Mutating a nanobody against a Terrisporobacter aldoketomutase

The target is aldoketomutase from Terrisporobacter, possibly a single domain of it: MKFQWTTIQVTNLDNSLKFYKDLLGMKISRVIEGGNHQIVMLGEDDDAKIELIPISTASKENLGNGVSIGIAFKQLDDLVEKIKSKNIPVVGPITPMPDIRFFFVNDPDGYTIQLLDE

The starting nanobody, numbered sequentially rather than by an antibody scheme: QVQLVESGGGVVQAGGSLRLSCAASGSLSGINILAWYRQAPGNVRRLVAAIFSVYNSINYEDSVRGRFTISRDNAENTVSLQMNSLKPEDTAIYYCNVDESIFPGRESSGSWGQGTQVTVSS

Folding the sequences together gives this model.
């Protein structure tokens, strides 16, 4: 059994790509052309993916409830400083155990991302 | 919904101290985040200090670390913020926040006070 991907609905694909691809540095692994929209999958070849599906009429009040997404980074402190430099709120470091450290950040639609050390 | 009332704000000289208090209308059991936020004029509301009960962790904004101390009193259902060595840049409206969620910064799931003004003169 392998965990393959998590799908999130997004209100603006370009804003989501600015966050996940440009800011966080995630790789586009696949683009699926369909009808009136594109679907984008993010992540390395053998890793689980984040799948972005744009929706045309979504309300933000229900997006991101009850779920967070943990992503590990090699240069976590550099990334956190980059995010802060763009005036994006970051909460942390949170250290529930001596060997666990993460930061919280919200994506453009309010999905909670936990930024961890690799 | 828990109702929150902040107190302890005011005007203070730089280098001074203030203690903010937040009284909850009900029990704080089951609350996973107890926090103080602040909003300076023209800026977004930002986290100052938080107790993350589920993580057994306390977090402070970098600019206040070592000067501010967040605490809770379960018997009195209060959250407090001791602010020492105050600077003019600490001038803001301070908001108490509690949340049953484990996810910080979500306006839809938490309870907020109406805010208390802190003004630090140079």
């Amino acid at each position: 059994m392998k965990f393959q991907w998590t799908t999130i609905q997004v209100t603006n694909l370009d804003n989501s790509l600015k966050f996940y691809k440009d800011l966080l540095g995630m790789k586009i692994s696949r683009v699926i052309e369909g009808g009136n929209h594109q679907i984008v999958m993010l992540g390395e070849d053998d890793d689980a993916k984040i799948e972005l599906i744009p929706i045309s009429t979504a309300s933000k009040e229900n997006l991101g409830n009850g779920v967070s997404i943990g992503i590990a980074f090699k240069q976590l402190d550099d990334l956190v400083e980059k995010i802060k430099s763009k005036n994006i709120p970051v909460v942390g470091p949170i250290t529930p155990m001596p060997d666990i450290r993460f930061f919280f950040v919200n994506d453009p639609d309010g999905y909670t991302i936990q930024l961890l050390d690799e | 919904q828990v109702q929150l009332v902040e107190s302890g704000g005011g005007v203070v000289q730089a280098g001074g101290s203030l203690r903010l208090s937040c009284a909850a209308s009900g029990s704080l059991s089951g609350i996973n985040i107890l926090a103080w936020y602040r909003q300076a004029p023209g800026n977004v509301r930002r986290l100052v200090a938080a107790i993350f009960s589920v993580y057994n962790s306390i977090n402070y904004e970098d600019s206040v670390r070592g000067r501010f101390t967040i605490s809770r009193d379960n018997a009195e259902n209060t959250v407090s913020l001791q602010m020492n060595s105050l600077k003019p840049e600490d001038t803001a409206i301070y908001y108490c926040n509690v949340d049953e969620s484990i996810f910080p910064g979500r306006e839809s799931s938490g309870s907020w006070g109406q805010g208390t003004q802190v003004t630090v003169s140079s």

All structures and binding outcomes here are computer predictions, and none has been measured in an experiment.

What does p.Phe52Met + p.Ser57Val + p.Pro104Val do to the starting design? The mutant ranks about level with it and is set aside. In the nanobody's CDR2 loop, Met52 keeps the old ring's contact with target Ile94 but loses Val91, while Val57 cannot make serine's hydrogen bond to the target's Thr95 backbone. In CDR3, Val104 covers target Val91 and Phe104 just as proline did. A new backbone bond from nanobody Gly105 to target Asn106 may offset the losses.

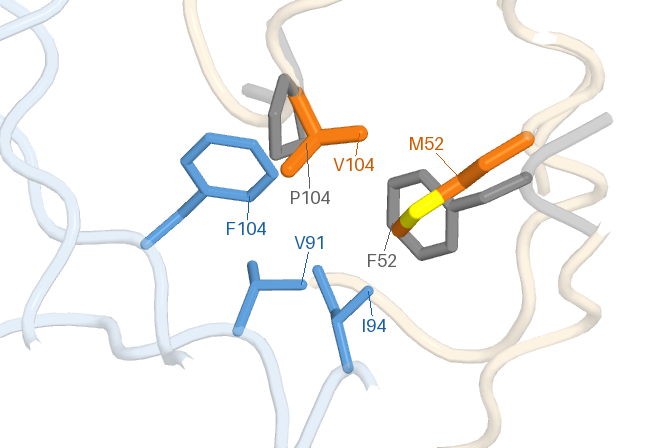
Mutations p.Pro104Val and p.Phe52Met near target Val91, Ile94 and Phe104, with old side chains gray, new ones orange and the target blue, as in every close-up. These views use one predicted model apiece and draw its polar contacts as dashes; a bond that most other predictions lack is treated as absent in the text.

What comes of p.Gly105Tyr, in CDR3? It is predicted to bind better and becomes the best design so far. Glycine had no steady contact, whereas tyrosine lies against target Pro89 and Val91, and the nanobody's framework Arg46 now reaches Pro89 too. Covering these nonpolar loop residues probably outweighs the hydrogen bonds lost from nanobody Ser57 to target Thr95 and from nanobody Arg106 to target Asn65.

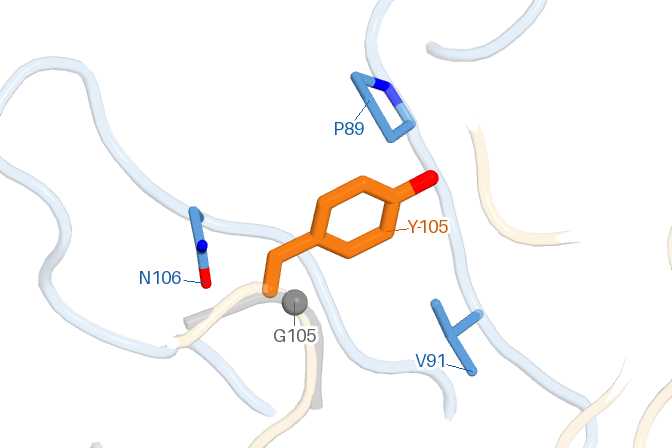
Mutation p.Gly105Tyr beside target Pro89, Val91 and Asn106.

How does p.Tyr55Arg + p.Phe103Thr + p.Arg106Phe fare? It ranks far lower, and the model cannot place it with confidence. Tyr55 in CDR2 had rested on a hydrophobic patch of target Ile94, Pro96, Phe102 and Phe104, an unlikely home for a charge. In CDR3, Phe103 had covered target Gly66, Val67, Ser68 and Thr112, and Arg106 had donated hydrogen bonds that phenylalanine cannot. Any of these changes could be responsible.

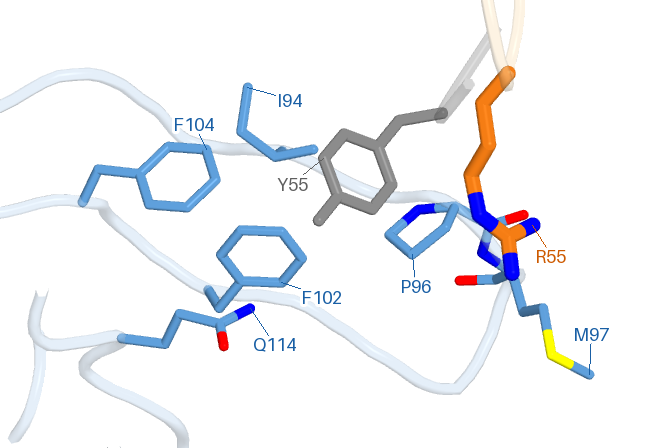
Mutation p.Tyr55Arg, laid over the earlier design's pose, near target Ile94, Pro96, Phe102 and Phe104.

What about p.Ser57Ala + p.Asn59Phe, both in CDR2? The pair is a predicted gain and is carried forward. Ser57 had only grazed the target, and alanine settles against its Ile94. Phe59 gives up asparagine's hydrogen bond to the target's Gly92 backbone and its contact with Ile94, lying over Val91 and Gly92 instead. Nonpolar side chains seem to suit this loop of the target, though the credit cannot be divided.

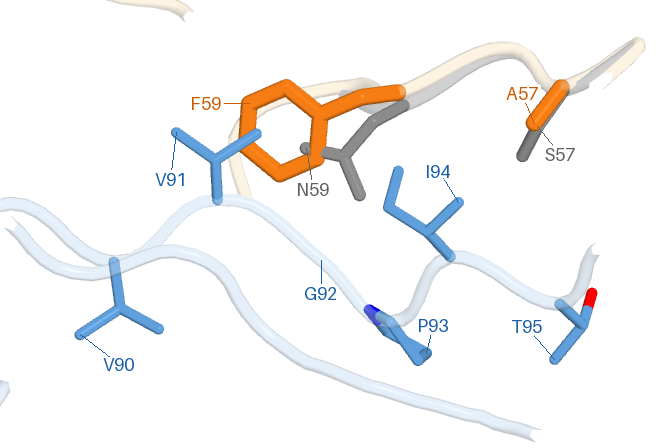
Mutations p.Asn59Phe and p.Ser57Ala along target Val91, Gly92, Ile94 and Thr95.

Where does p.Ser53Pro + p.Ile102Pro + p.Arg106Lys land? It ranks higher and takes over as the best design so far. The contacts hardly explain why. Position 53 in CDR2 has no steady contact either way, and position 102 in CDR3 still just brushes target Phe104. Lys106 keeps arginine's hydrogen bonds to target Thr112 and the backbone of Gly64 and Gly110. The prolines may stiffen their loops, but neither is tested alone.

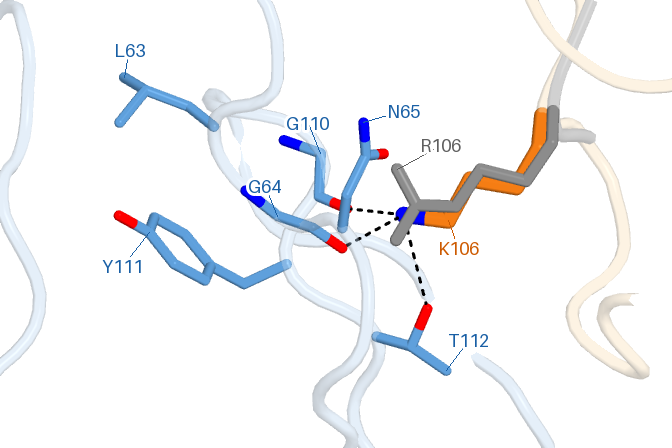
Mutation p.Arg106Lys among target Gly64, Gly110 and Thr112.

Does p.Tyr105Phe, the removal of a hydroxyl, make a difference? It is predicted to bind much worse. The ring still meets target Pro89 and Val91 and adds Asn106. Elsewhere, however, nanobody Leu47 loses target Val91, Phe52 loses target Phe104, and Lys106 loses its bond to target Thr112. The hydroxyl had no identified bonding partner, so its role is unclear, though it may influence how the nanobody sits.

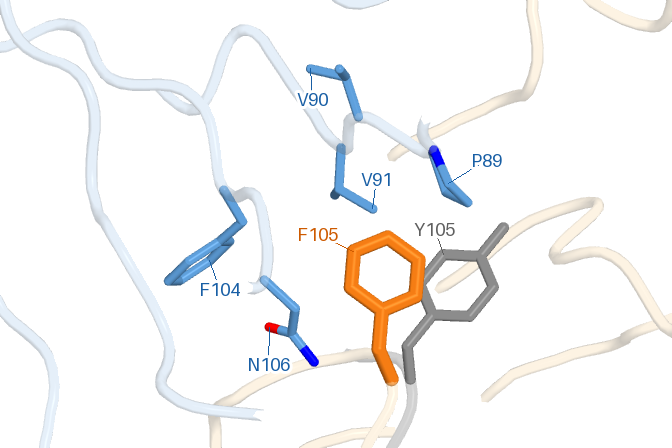
Mutation p.Tyr105Phe with target Pro89, Val91 and Asn106.

What is the effect of p.Phe59Glu + p.Lys106Leu? The result is a large predicted loss, with no reliable binding arrangement. Glutamate brings a charge to where a ring covered target Val91, and leucine has no amine to offer the backbone carbonyls of target Gly64 and Gly110. Both are plausible causes.

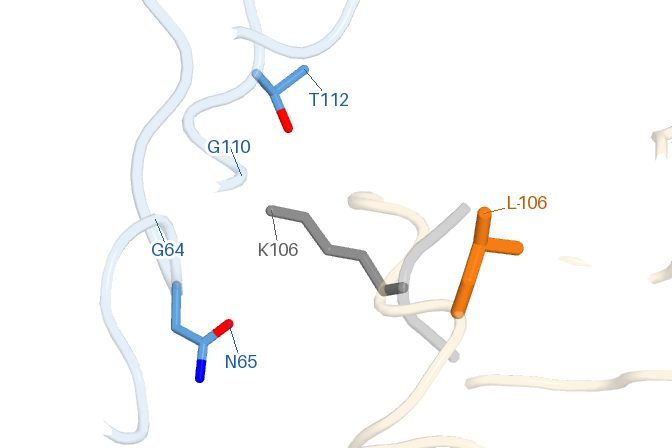
Mutation p.Lys106Leu, laid over the earlier design's pose, near target Gly64, Gly110 and Thr112.

How does p.Tyr55His compare? It is far inferior by the score, and its position on the target becomes uncertain. Histidine is aromatic, but smaller and more polar than tyrosine, and probably covers the target's Ile94, Pro96, Phe102 and Phe104 poorly. As a lone mutation, it shows how sensitive this position is.

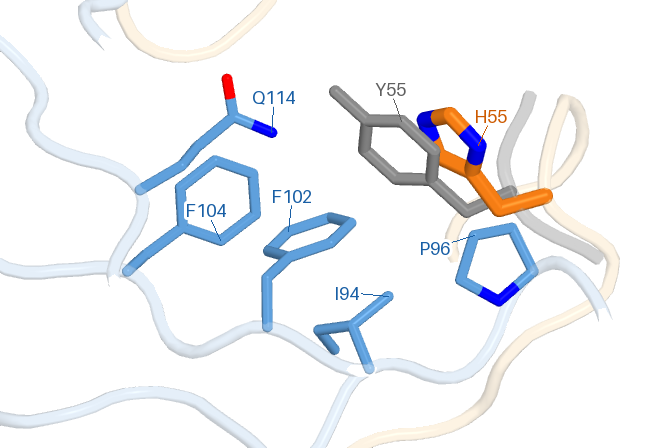
Mutation p.Tyr55His, laid over the earlier design's pose, facing target Ile94, Pro96, Phe102 and Phe104.

What happens with p.Phe52Ile + p.Pro104Ala? The mutant ranks much lower and finds no convincing fit. Both original nanobody residues touched target Val91 and Phe104, and Phe52 also met Ile94. Shrinking them together may leave this hydrophobic center underfilled. Methionine and valine were tolerated here in the first mutant, though in a different background.

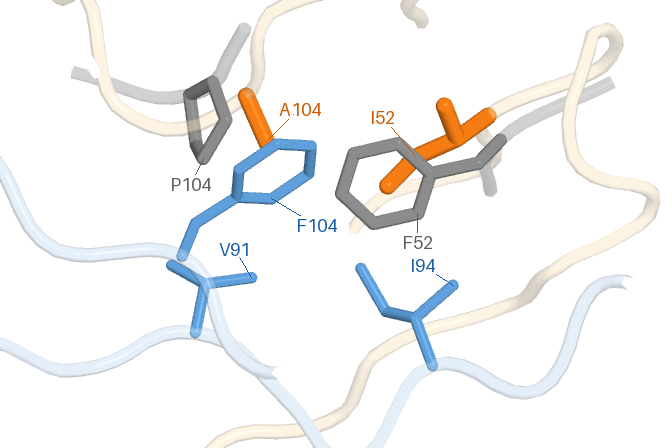
Mutations p.Phe52Ile and p.Pro104Ala around target Val91, Ile94 and Phe104.

What does p.Phe103Val do in CDR3? It is predicted to diminish binding. The ring spanned target Val67, Ser68, Phe104 and Thr112, but valine reaches only Thr112, and nanobody Lys106 loses its bond to that same threonine. Valine appears too short to bridge the target's loop and strands.

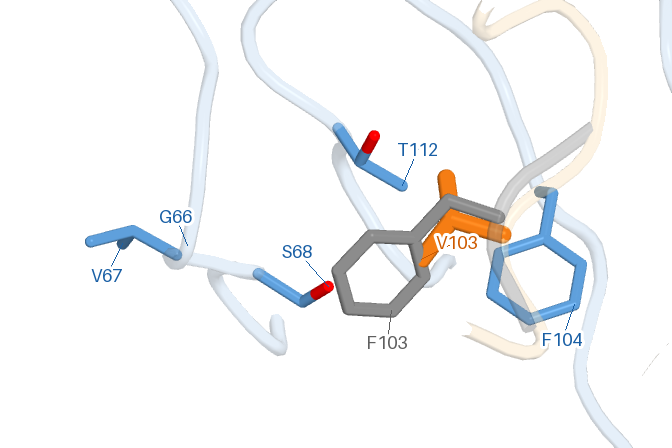
Mutation p.Phe103Val near target Val67, Ser68, Phe104 and Thr112.

What follows from p.Phe59Asn + p.Tyr105Gly + p.Lys106Arg, which restores three starting residues? Predicted binding falls sharply. Asn59 bonds to the target backbone at Gly92 and Pro93, Gly105 to target Asn106, and Arg106 to target Asn65 and nearby backbone, though no longer to Thr112. Meanwhile the rings over target Pro89 and Val91 are gone, and nanobody Phe52 loses target Phe104. The added hydrogen bonds apparently cannot replace that nonpolar cover.

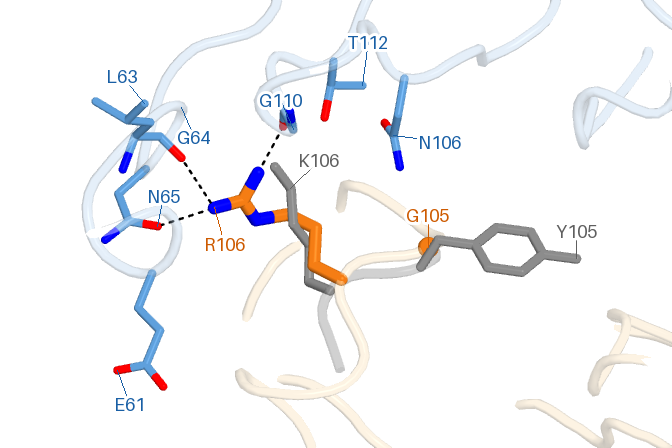
Mutations p.Lys106Arg and p.Tyr105Gly with target Leu63, Gly64, Asn65, Asn106 and Gly110.

And p.Phe103Leu? It ranks about the same, so the best design so far keeps its phenylalanine. Leucine lets go of target Val67 but holds Ser68, Phe104 and Thr112. Read alongside valine, this suggests that the position needs hydrophobic reach more than an aromatic ring.

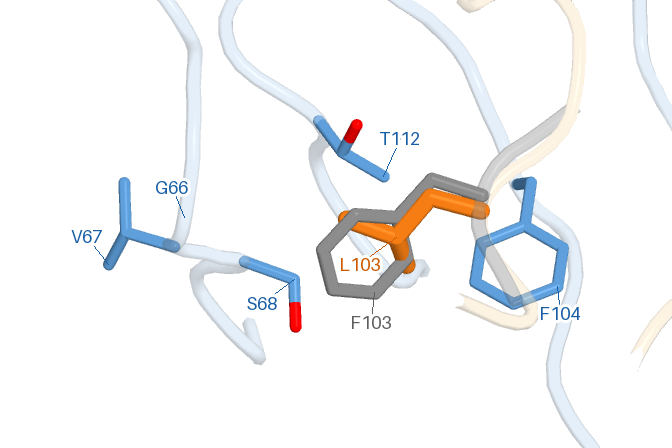
Mutation p.Phe103Leu beside target Val67, Ser68, Phe104 and Thr112.

How does the nanobody respond to p.Tyr55Ala? It is predicted to bind far worse, with no dependable placement. A methyl group cannot span the target's patch from Ile94 to Phe104. Since alanine adds neither bulk nor polarity, the likely cause is simply the loss of what tyrosine supplied.

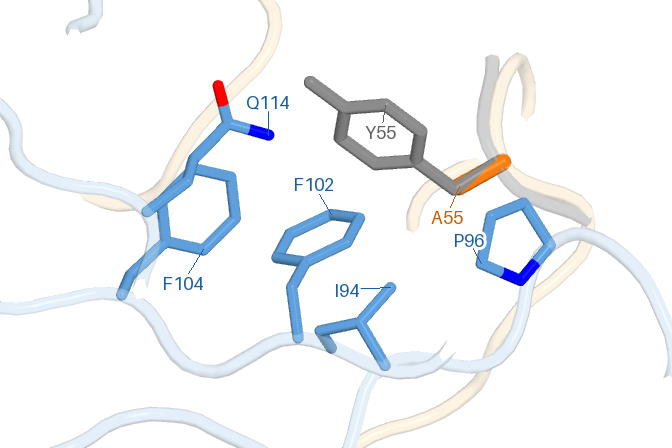
Mutation p.Tyr55Ala, laid over the earlier design's pose, opposite target Ile94, Pro96, Phe102 and Phe104.

What does p.Pro104Leu bring to CDR3? It brings a large predicted loss. Leucine keeps target Val91 and Phe104, adds Val105 and Asn106, and makes a backbone bond to Thr112. But the nanobody's neighboring Tyr105 comes off target Pro89 and Val91, and Lys106 loses its bond to target Gly110. The longer residue seems to rearrange the loop, gaining contacts at its neighbors' expense.

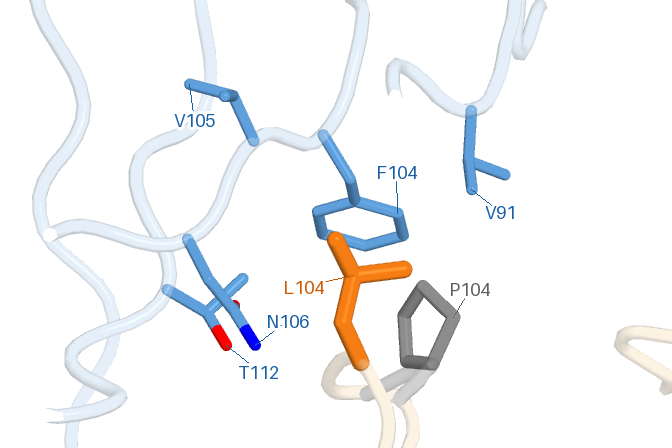
Mutation p.Pro104Leu against target Val91, Phe104, Val105, Asn106 and Thr112.

Where does p.Phe59Asn + p.Tyr105Leu + p.Lys106Arg stand? It is inferior by the score. Asn59 returns to bonding with the target backbone, Arg106 swaps target Thr112 for Asn65, and nanobody Phe52 and Phe103 both lose target Phe104. Leu105 does cover target Pro89 and Val91. The otherwise identical mutant with Gly105 fell further, which suggests that this cover is worth having.

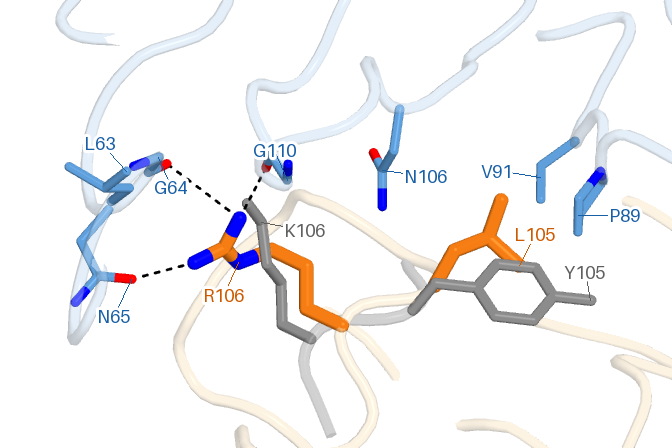
Mutations p.Lys106Arg and p.Tyr105Leu near target Gly64, Asn65, Pro89, Val91 and Gly110.

What is the outcome of p.Tyr105Asp? It ranks far below the best design so far. Aspartate makes only glancing contact with target Pro89, Val91 and Asn106, and nanobody Phe52 again loses target Phe104. A short, charged side chain is probably a poor match for proline and valine.

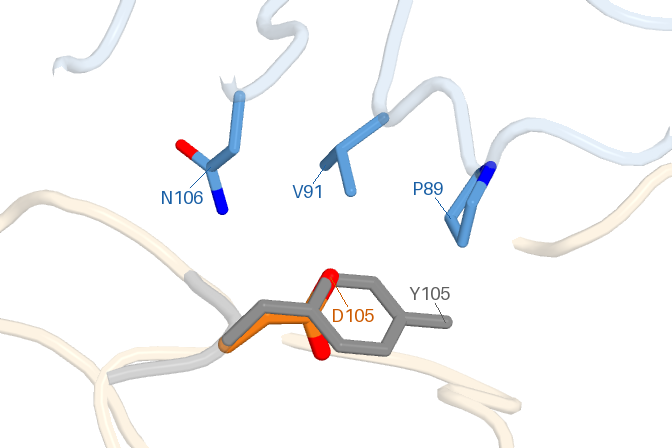
Mutation p.Tyr105Asp by target Pro89, Val91 and Asn106.

How about p.Pro104Leu + p.Tyr105Pro, which moves the proline one place along? This is predicted to diminish binding greatly. Leu104 again spreads to target Val105 and Asn106, while Pro105 makes no lasting contact. Nanobody Phe103 loses target Phe104, and Lys106 shifts from target Gly110 and Thr112 to Leu63 and Asn65. Leu104 was already costly alone, so the new proline's share is unknown.

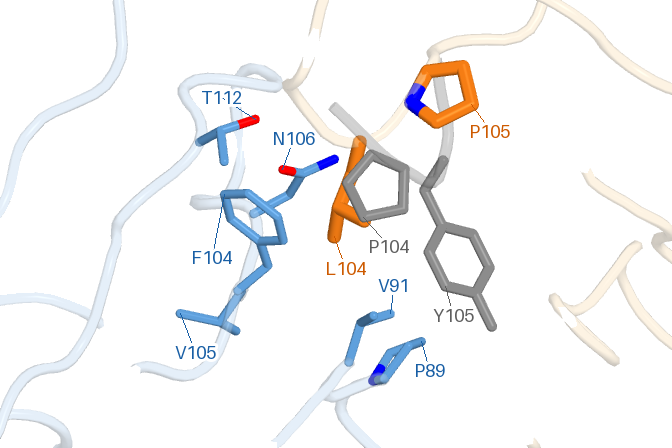
Mutations p.Pro104Leu and p.Tyr105Pro with target Pro89, Val91, Phe104, Val105 and Asn106.

What results from p.Tyr55Leu + p.Phe103Leu? The mutant ranks far lower, and the model settles on no clear arrangement. Leu103 was neutral alone, so suspicion falls on Leu55. Hydrophobicity by itself seems insufficient for the target's Ile94, Pro96, Phe102 and Phe104, which may need tyrosine's broad, flat shape.

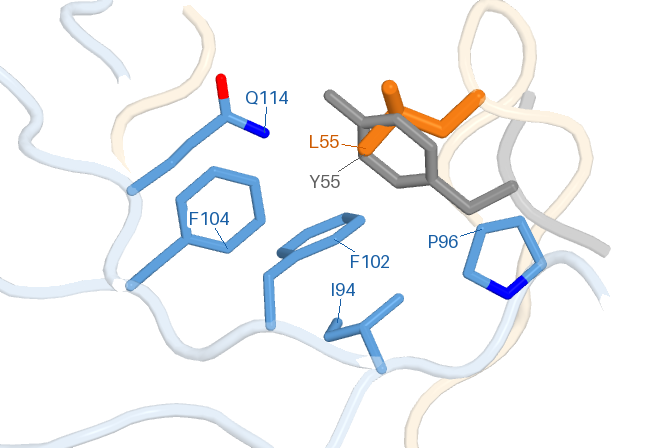
Mutation p.Tyr55Leu facing target Ile94, Pro96, Phe102 and Phe104.

What does p.Phe52Leu + p.Tyr105Phe do? It is predicted to bind much worse. Leu52 only skims target Val91 and Ile94 and misses Phe104, while Phe105 touches target Pro89, Val90, Val91 and Asn106. Nanobody Leu47 loses target Val91, and Tyr55 loses target Pro96. Phe105 alone already caused a large drop, so Leu52 cannot be judged separately.

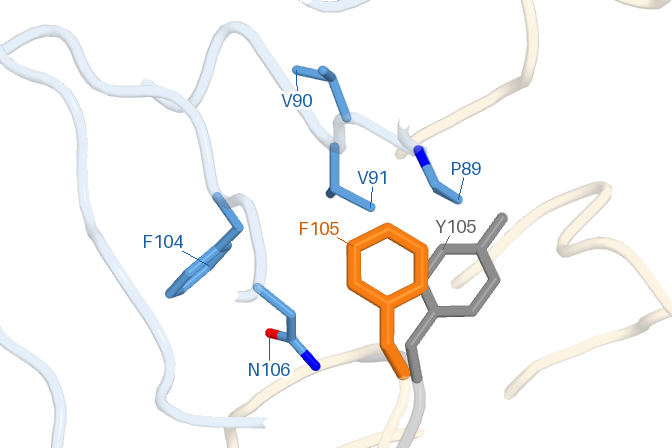
Mutation p.Tyr105Phe near target Pro89, Val90, Val91 and Asn106.

The best design overall carries p.Ser53Pro + p.Ser57Ala + p.Asn59Phe + p.Ile102Pro + p.Gly105Tyr + p.Arg106Lys. It ranks far higher than the start, with a moderately confident predicted interface.

Its sequence is: QVQLVESGGGVVQAGGSLRLSCAASGSLSGINILAWYRQAPGNVRRLVAAIFPVYNAIFYEDSVRGRFTISRDNAENTVSLQMNSLKPEDTAIYYCNVDESPFPYKESSGSWGQGTQVTVSS

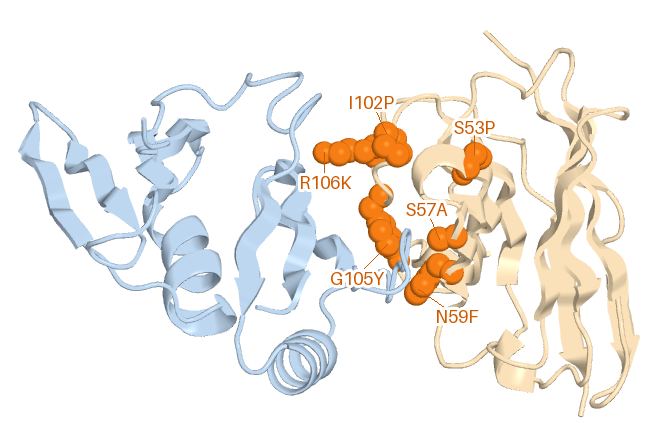
The whole final complex, with the target pale blue, the nanobody pale orange and side chains that differ from the start as orange spheres.

The predictions favor a binder that covers the target's hydrophobic surface from Pro89 and Val91 across Ile94 to Phe104. On the nanobody, they prefer tyrosine at 55 and 105, a long hydrophobic residue such as phenylalanine or leucine at 103, and a compact proline at 104. Phe52, Ala57 and Phe59 complete the cover, although these positions were only changed alongside others.

Polar contacts belong around the rim. Nanobody position 106 appears to suit a long hydrogen-bond donor, lysine or arginine, aimed at the target's Gly64 and Gly110 backbone. In the framework, Arg46 bonds to target Asn87, Asp62 forms a salt bridge with target Lys84, and Leu47 rests on target Val91, but none of these was mutated. The predictions argue against replacing either tyrosine, even with phenylalanine at 105, against valine at 103 or leucine at 104, and against putting charges on the hydrophobic surface or trading its cover for extra hydrogen bonds.